A protein surface that mixes hydrocarbon with charge poses an awkward problem: a binder has to cover the greasy parts while paying for every polar group it takes away from water. This site had both kinds of chemistry, spread over beta strands, loops and a helix. It belonged to small ribosomal subunit protein uS17 from Thermotoga petrophila.

Here was the target: MPRKRLTGIVVSDKMDKTVVVAVEKLVQHPIYKKYVKRTKKYHAHDERNECKIGDVVEIEETRPLSKTKRWRVVRIIQRFEPERVLKEEEDIQEEIEAVEGKGGVES

And here was the starting nanobody: QLQLVESGGGLVQAGGSLRLSCTASGSTFSMGWFRQGPGKEREFVAYIIILAGKTYYADSVKGRFTISRDNAKNTLYLQMNSLKSEDTAVYYCAALTYTGGVYLVWGKGTRVTVSS

In silico complex, binder last:
């Protein structure tokens, strides 16, 4: 039986080996027959604690790991690093300034 | 296809304030502001992860700029206070989409000029 896969964004990374992933779905209302947007949140296993809030991830259905954890993270599609994304579009010189170019650098 | 429309740019004196708006044509999970000054590369200004309520700012604007969102209007705001001549730029709204691939969608930009 094929395992379901969903793509969403990490909205919580506070739990050990567990992240909350928000997935937007279009659902047809059974009575009114129009489509409405629904956001569903999934608890997904993150064995290495790699996911951070803002990351876009792919999750896969698995046997229940707990009452609320029926999914696991299978890959991180896009890391949330908006300053780094701009620098990767421009050829980033590896030698010196990646650390200083991050938008989160505090004085 | 997601579309972003910025507004609120203009001419303002140094020390003044301005509020930029960006209306999205569809739902997004994260949005932000970037800017490009004359002769400079586009740089990060502020970003929000909408469902987490987390905000991020470039060091150059911390304490002066505030990013916020009105979920009912699907509109992103950037409140810019204590403006400096260095803030003169075209300001772009950007949103991360993951429908049909993961990429940033950009608005056309709104021009902010801060006069001395």
């Amino acid at each position: 039986m094929p395992r379901k896969r969903l793509t969403g964004i990490v909205v919580s990374d506070k739990m050990d080996k567990t992240v909350v992933v928000a997935v937007e779905k279009l659902v047809q209302h059974p009575i009114y027959k129009k489509y409405v947007k629904r956001t569903k949140k999934y608890h997904a296993h993150d064995e290495r604690n790699e996911c951070k809030i803002g990351d876009v991830v792919e999750i896969e259905e698995t046997r229940p790991l707990s009452k609320t954890k029926r999914w696991r993270v299978v890959r991180i599609i896009q890391r949330f690093e908006p300053e780094r994304v701009l620098k990767e579009e421009e050829d980033i010189q590896e030698e010196i300034e990646a650390v200083e170019g991050k938008g989160g650098v505090e004085s | 296809q997601l579309q972003l429309v910025e507004s609120g740019g203009g001419l303002v004196q140094a020390g003044g304030s301005l509020r930029l708006s960006c209306t999205a044509s569809g739902s997004t999970f994260s949005m932000g502001w970037f800017r490009q000054g004359p002769g400079k590369e586009r740089e990060f200004v502020a970003y929000i992860i909408i469902l987490a309520g987390k905000t991020y700012y470039a060091d150059s604007v911390k304490g002066r700029f505030t990013i916020s969102r009105d979920n009912a209007k699907n509109t992103l705001y950037l409140q810019m206070n204590s403006l400096k001549s260095e803030d003169t730029a075209v300001y772009y709204c950007a949103a991360l989409t993951y429908t049909g691939g993961v990429y940033l969608v950009w608005g056309k930009g709104t021009r902010v000029t801060v006069s001395s």

All the structures and outcomes came from computation, and none from a measurement at the bench. Numbering ran sequentially along each chain, with no antibody scheme. Each mutant was built from the running best and compared with it.

We began with a pair of swaps, F29Y and S30R. The binder's F29 lay against target I9, A22 and E24, while S30 only grazed I9. Computed binding stayed about level, so the start remained the running best. Y29 hydrogen-bonded to target T39 but left A22, and R30 reached target G54 and F80 and bonded to Q78. The new bonds may only have repaid the cost of shedding water, or the swaps may have offset each other.

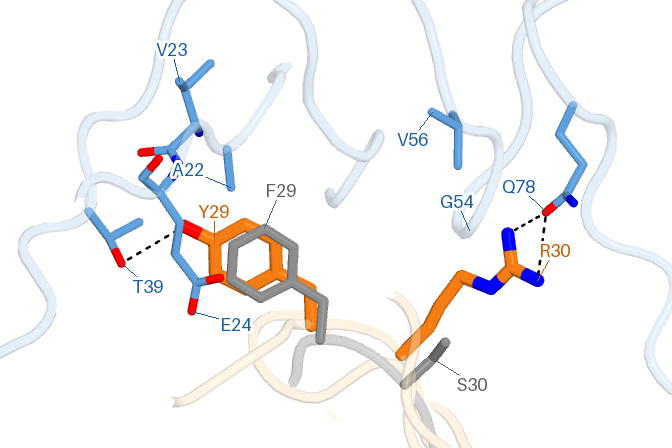
F29Y and S30R near target E24, T39, G54 and Q78, with old side chains gray, new ones orange and target residues blue. Here and below, any dashes link polar atoms that lie close in one sampled model; the discussion ignores those that don't recur across predictions.

S27N replaced a binder serine that brushed target E24 and K37. Computed binding hardly moved, and the swap was left behind. The asparagine hydrogen-bonded to K37, but binder F29 came away from target A22 and E24, which suggested an even trade.

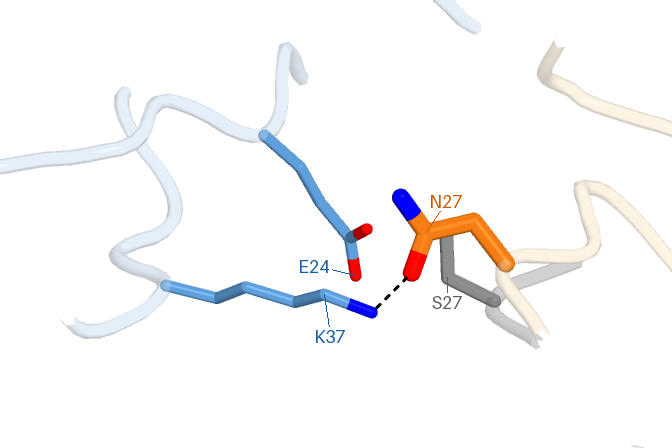
S27N beside target E24 and K37, with the old binder laid onto the new pose.

F29Q returned to the binder ring that covered target I9, A22 and E24. Computed binding went up, and this mutant became the running best. Q29 hydrogen-bonded to E24 through side chain and backbone, while binder Y98 gained contact with target I9 and V56. An amide plausibly suited the acidic E24 better than a ring with no donor to offer.

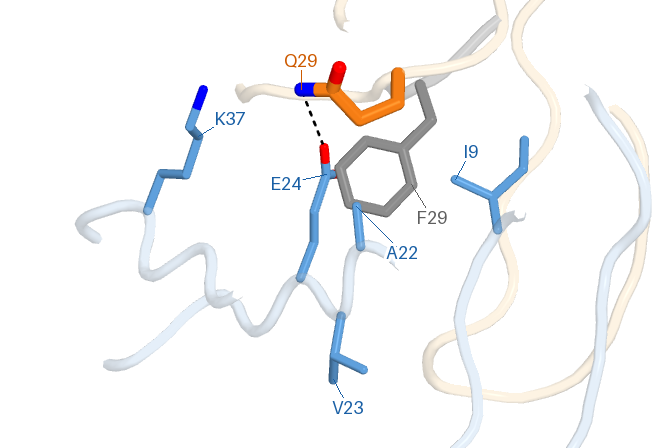
F29Q among target I9, A22, E24 and K37.

What about just moving a methyl group? I49L altered a binder residue nestled against target I53, G54 and F80. Computed binding went down sharply, and the nanobody could no longer be placed reliably. Since leucine is about as greasy as isoleucine, shape was the likely issue.

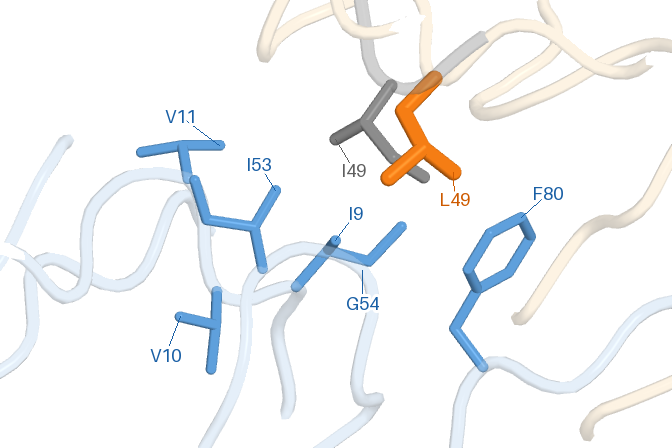
I49L near target I53, G54 and F80.

L96V shortened a binder leucine that only just reached target V56. Down went computed binding. The valine had no lasting contact with the target, binder L51 lost target V11, and binder Q29 lost its backbone bond to target E24. Reach at position 96 may have helped to seat the neighbouring loops.

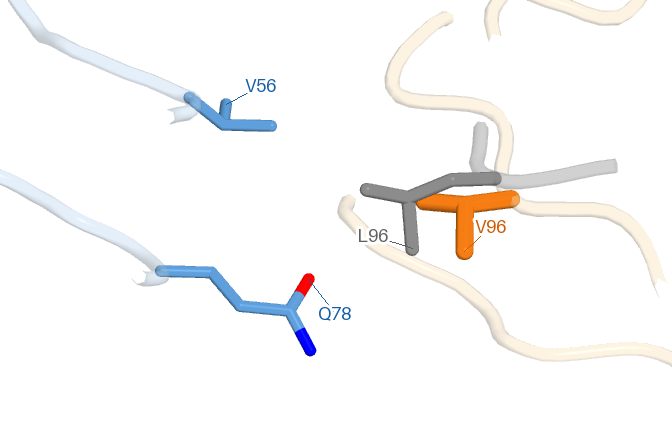
L96V with target V56 and Q78.

With T28V, a binder threonine at the fringe of target E24 traded its hydroxyl for a methyl. Computed binding was essentially unchanged, and the running best stood. V28 found no regular partner, so this side chain probably mattered little. Binder L51 and Q29 lost the same contacts as in L96V, a warning against blaming that mutant's decline on those losses alone.

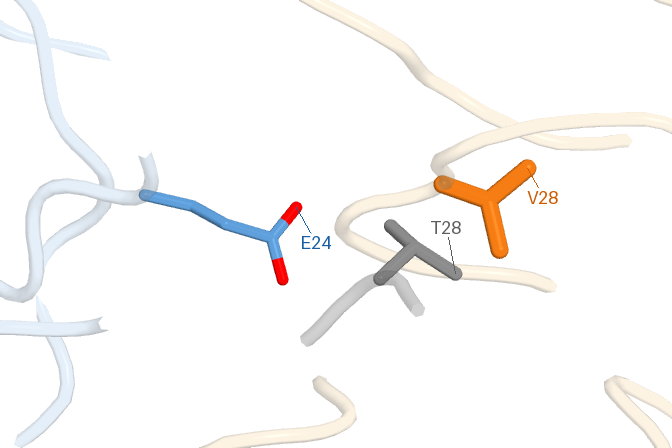
T28V next to target E24.

V102T made the reverse exchange, at a binder valine resting on target V56, I77 and Q78. Here computed binding fell a long way. Threonine held none of those contacts steadily, despite its similar shape, perhaps because a hydroxyl was costly to bury against a largely nonpolar patch.

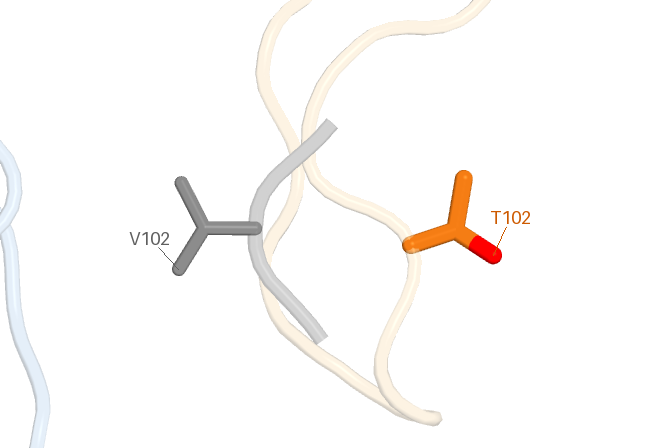
V102T, with the old binder laid onto the new pose and no target residue close enough to draw.

L51W enlarged the binder side chain that met target V11 and K41. Computed binding went down. Tryptophan kept both partners and added target T39, but binder S27 left target K37 and the Q29 backbone bond disappeared. The bulky ring may have fitted awkwardly, though the contacts gave no clear explanation.

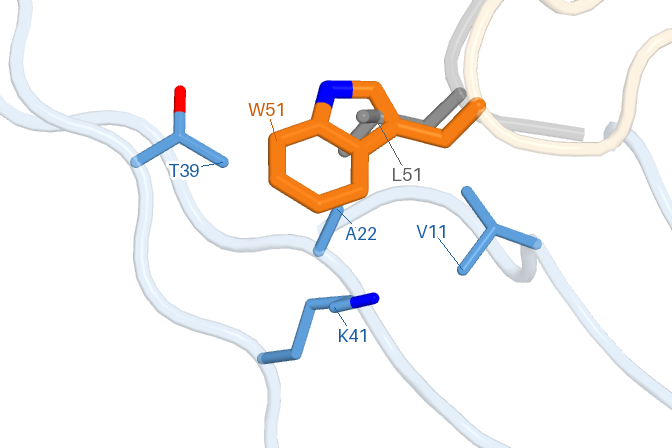
L51W beside target V11, T39 and K41.

V102S put a smaller, polar residue where the binder's valine met target V56, I77 and Q78. The drop in computed binding was steep, and no dependable pose emerged. As with threonine, the loss of hydrocarbon seemed the likely cause.

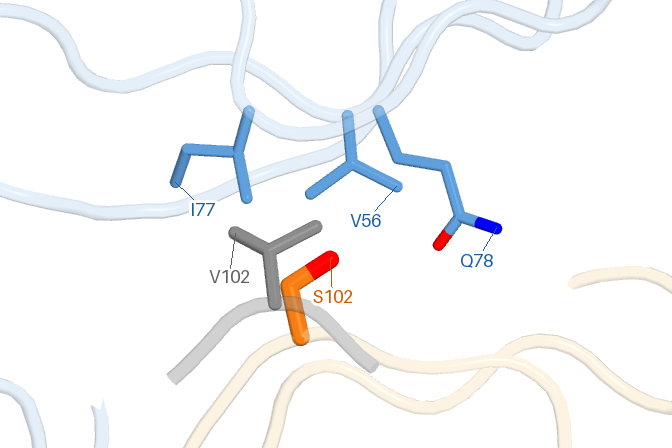
V102S with target V56, I77 and Q78.

V102R offered that same patch a long, charged side chain. Computed binding went down, though less drastically. The arginine kept contact with target Q78 and formed a salt bridge to target E88, which may have partly made up for leaving V56 and I77.

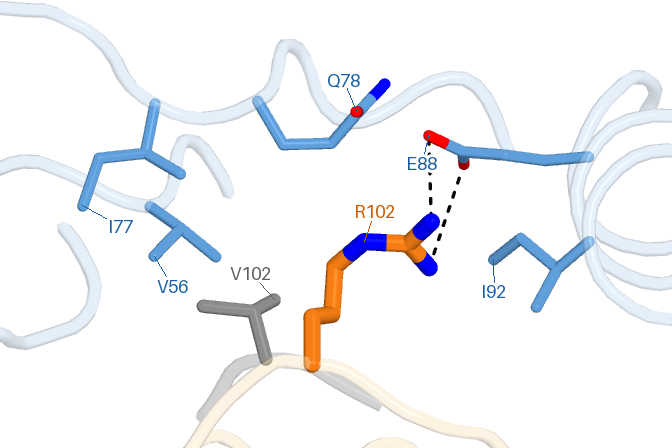
V102R among target V56, I77, Q78 and E88.

I49N placed an amide where the binder's isoleucine touched target I53, G54 and F80. Computed binding plunged, leaving no trustworthy arrangement of the complex. Taken with I49L, this suggested that the position needed both a nonpolar surface and isoleucine's particular branching.

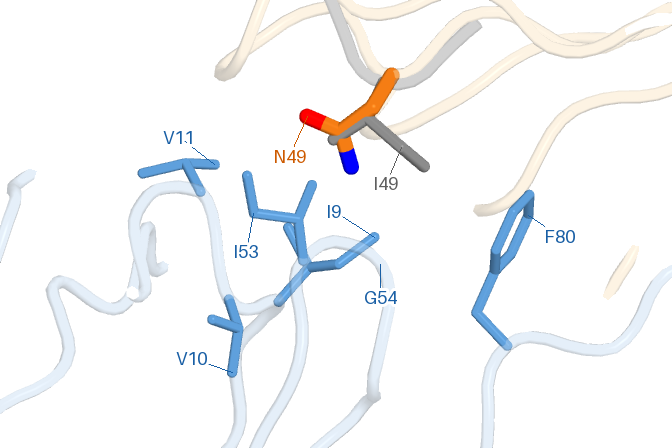
I49N near target I53, G54 and F80, with the mutant laid onto the earlier design's pose.

Target F80 also touched binder Y47, which became an acid in Y47E. This sent computed binding far down. The glutamate still met F80 and made a salt bridge to target R84, but the pose shifted, and binder F34 moved from target L86 to F80. A charge pair apparently could not replace the ring's role in seating the binder.

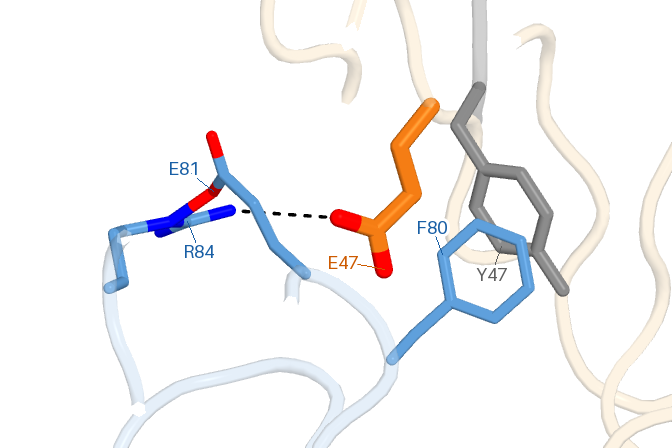
Y47E beside target F80, E81 and R84.

L96R revisited the binder leucine at the edge of target V56. Computed binding held about steady, and leucine stayed. Arginine hydrogen-bonded to target Q78. Set beside valine, it suggested that reaching the target mattered more here than being greasy.

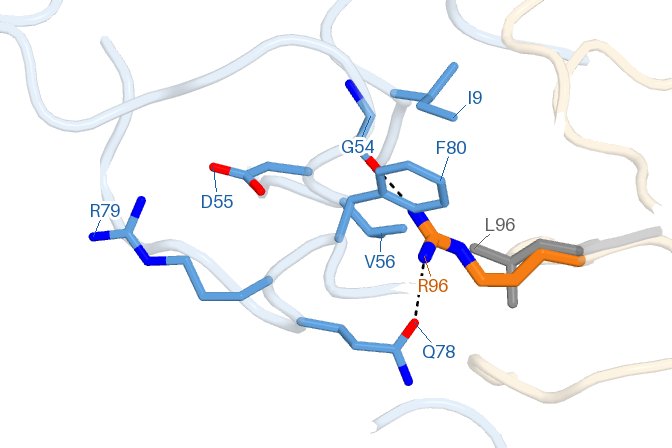
L96R near target V56, Q78 and F80.

Y56S removed another binder ring from target F80. Computed binding declined. Serine made no persistent target contact, binder I49 lost F80, and binder F44 lost target E83. A new salt bridge from binder R42 to target E89 seemed too little to compensate for the thinner packing.

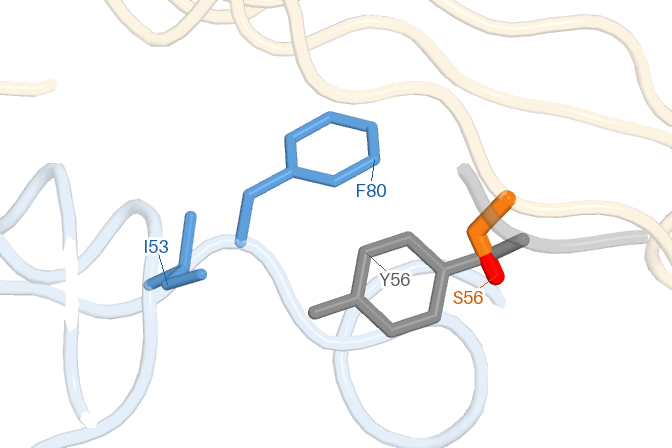
Y56S with target I53 and F80.

Y98I changed a binder tyrosine that spread over target T7, G8, I9, E24 and V56 and hydrogen-bonded to the backbone of A22. Computed binding rose, and Y98I joined F29Q in the running best. Isoleucine kept just T7, G8 and V56, while binder S27 gained a bond to target E24 and binder L51 moved from target V11 to T39. A compact side chain may have sat more comfortably on the strands, but the contacts alone did not explain the gain.

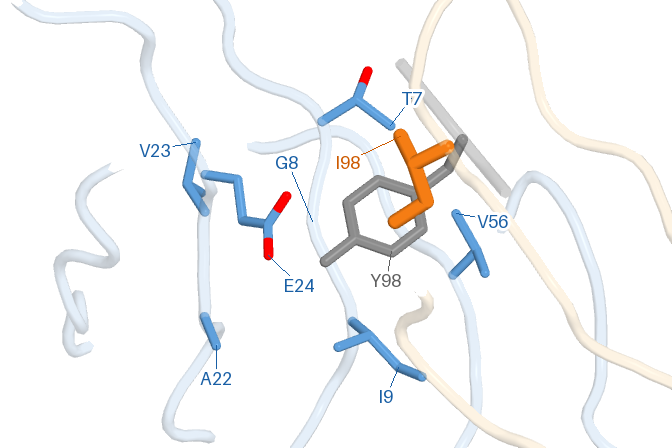
Y98I among target T7, G8, I9, A22, E24 and V56.

Q29Y and L104Y came together. Binder Q29 by then touched target I9 and bonded to E24, while binder L104 leaned on target V85. Up went computed binding, and both swaps entered the running best. Y29 lay against I9 and E24 and bonded to the E24 backbone. Y104 kept V85, added target E88 and hydrogen-bonded to target Q78. Pairing a ring with a hydroxyl may have helped, but neither swap could be credited alone, and Y29 had earlier appeared in a mutant that made no headway.

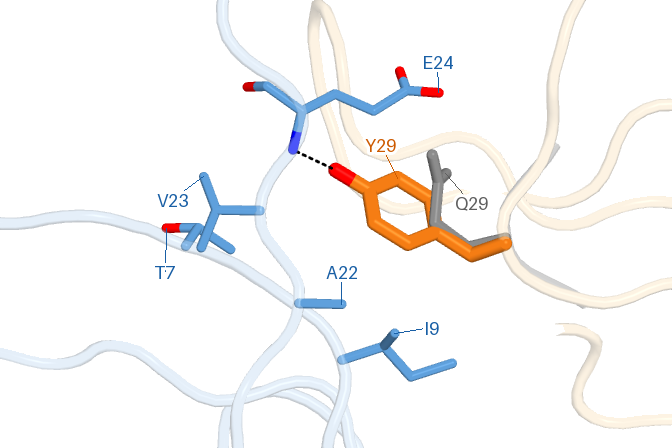
Q29Y near target I9, A22 and E24.

In this new background, binder Y56 touched target F80 and P82, and Y56E exchanged it for an acid. Computed binding went down heavily. Glutamate retained only F80, and probably paid a price for holding a charge against nonpolar surface.

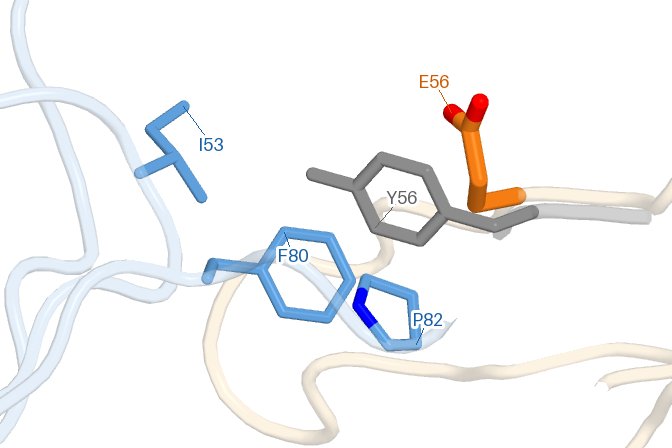
Y56E beside target I53, F80 and P82.

Y56P tried proline in place of the same tyrosine. Computed binding fell, though less severely. Proline also kept target F80 and lost P82, and it may have strained the binder's backbone. Every replacement here pointed toward a need for a broad, uncharged face.

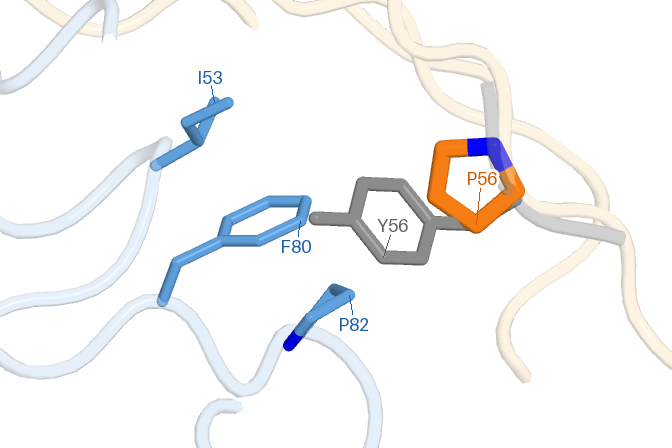
Y56P beside target I53, F80 and P82.

A52L and Y104S enlarged one binder residue and shrank another. A52 sat against target V11 and I53, while Y104 engaged target Q78, V85 and E88. Computed binding dropped greatly, and the pose became uncertain. Crowding at 52, lost contact at 104, or both could have been responsible.

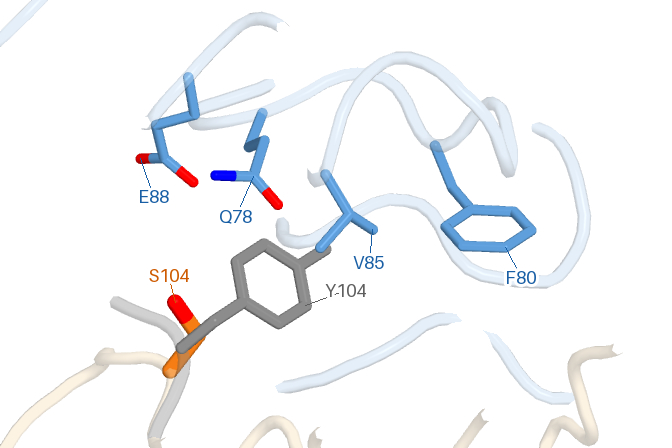
Y104S near target Q78, F80, V85 and E88, with the mutant laid onto the earlier design's pose.

The best design overall therefore differed from the start by F29Y, Y98I and L104Y. Its computed binding was far higher than the start's, and its interface was predicted with moderate confidence.

This was its sequence: QLQLVESGGGLVQAGGSLRLSCTASGSTYSMGWFRQGPGKEREFVAYIIILAGKTYYADSVKGRFTISRDNAKNTLYLQMNSLKSEDTAVYYCAALTITGGVYYVWGKGTRVTVSS

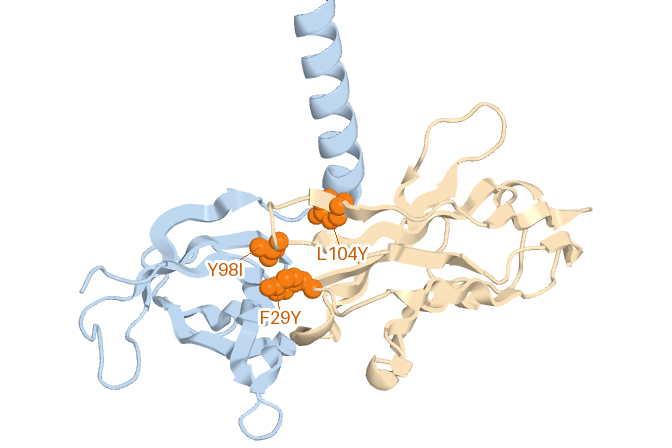
The whole final complex, with the target pale blue, the binder pale orange and the side chains that differ from the start as orange spheres.

So what did this target want? The predictions favored a closely fitted hydrophobic centre, with binder Y47, I49 and Y56 around target F80, and binder V102 against target V56, I77 and Q78. Along the strands, they preferred isoleucine to tyrosine at binder position 98, and leucine to tryptophan at 51. They favored a hydrogen-bond donor at binder position 29, facing target E24, and did best with tyrosine there together with another at 104, linking target Q78 to the helix. Binder F34, F44 and W106 also lined that helix, although they were never varied.

Binder positions 27 and 28 tolerated the swaps tried, and 96 accepted a long side chain but fared worse with a short one. The changes to avoid, by these predictions, were polar residues at 49 or 102, altered branching at 49, and loss of the aromatic rings at 47 or 56, especially to an acid. Wherever a new salt bridge came at the expense of that central packing, the predictions favored keeping the packing.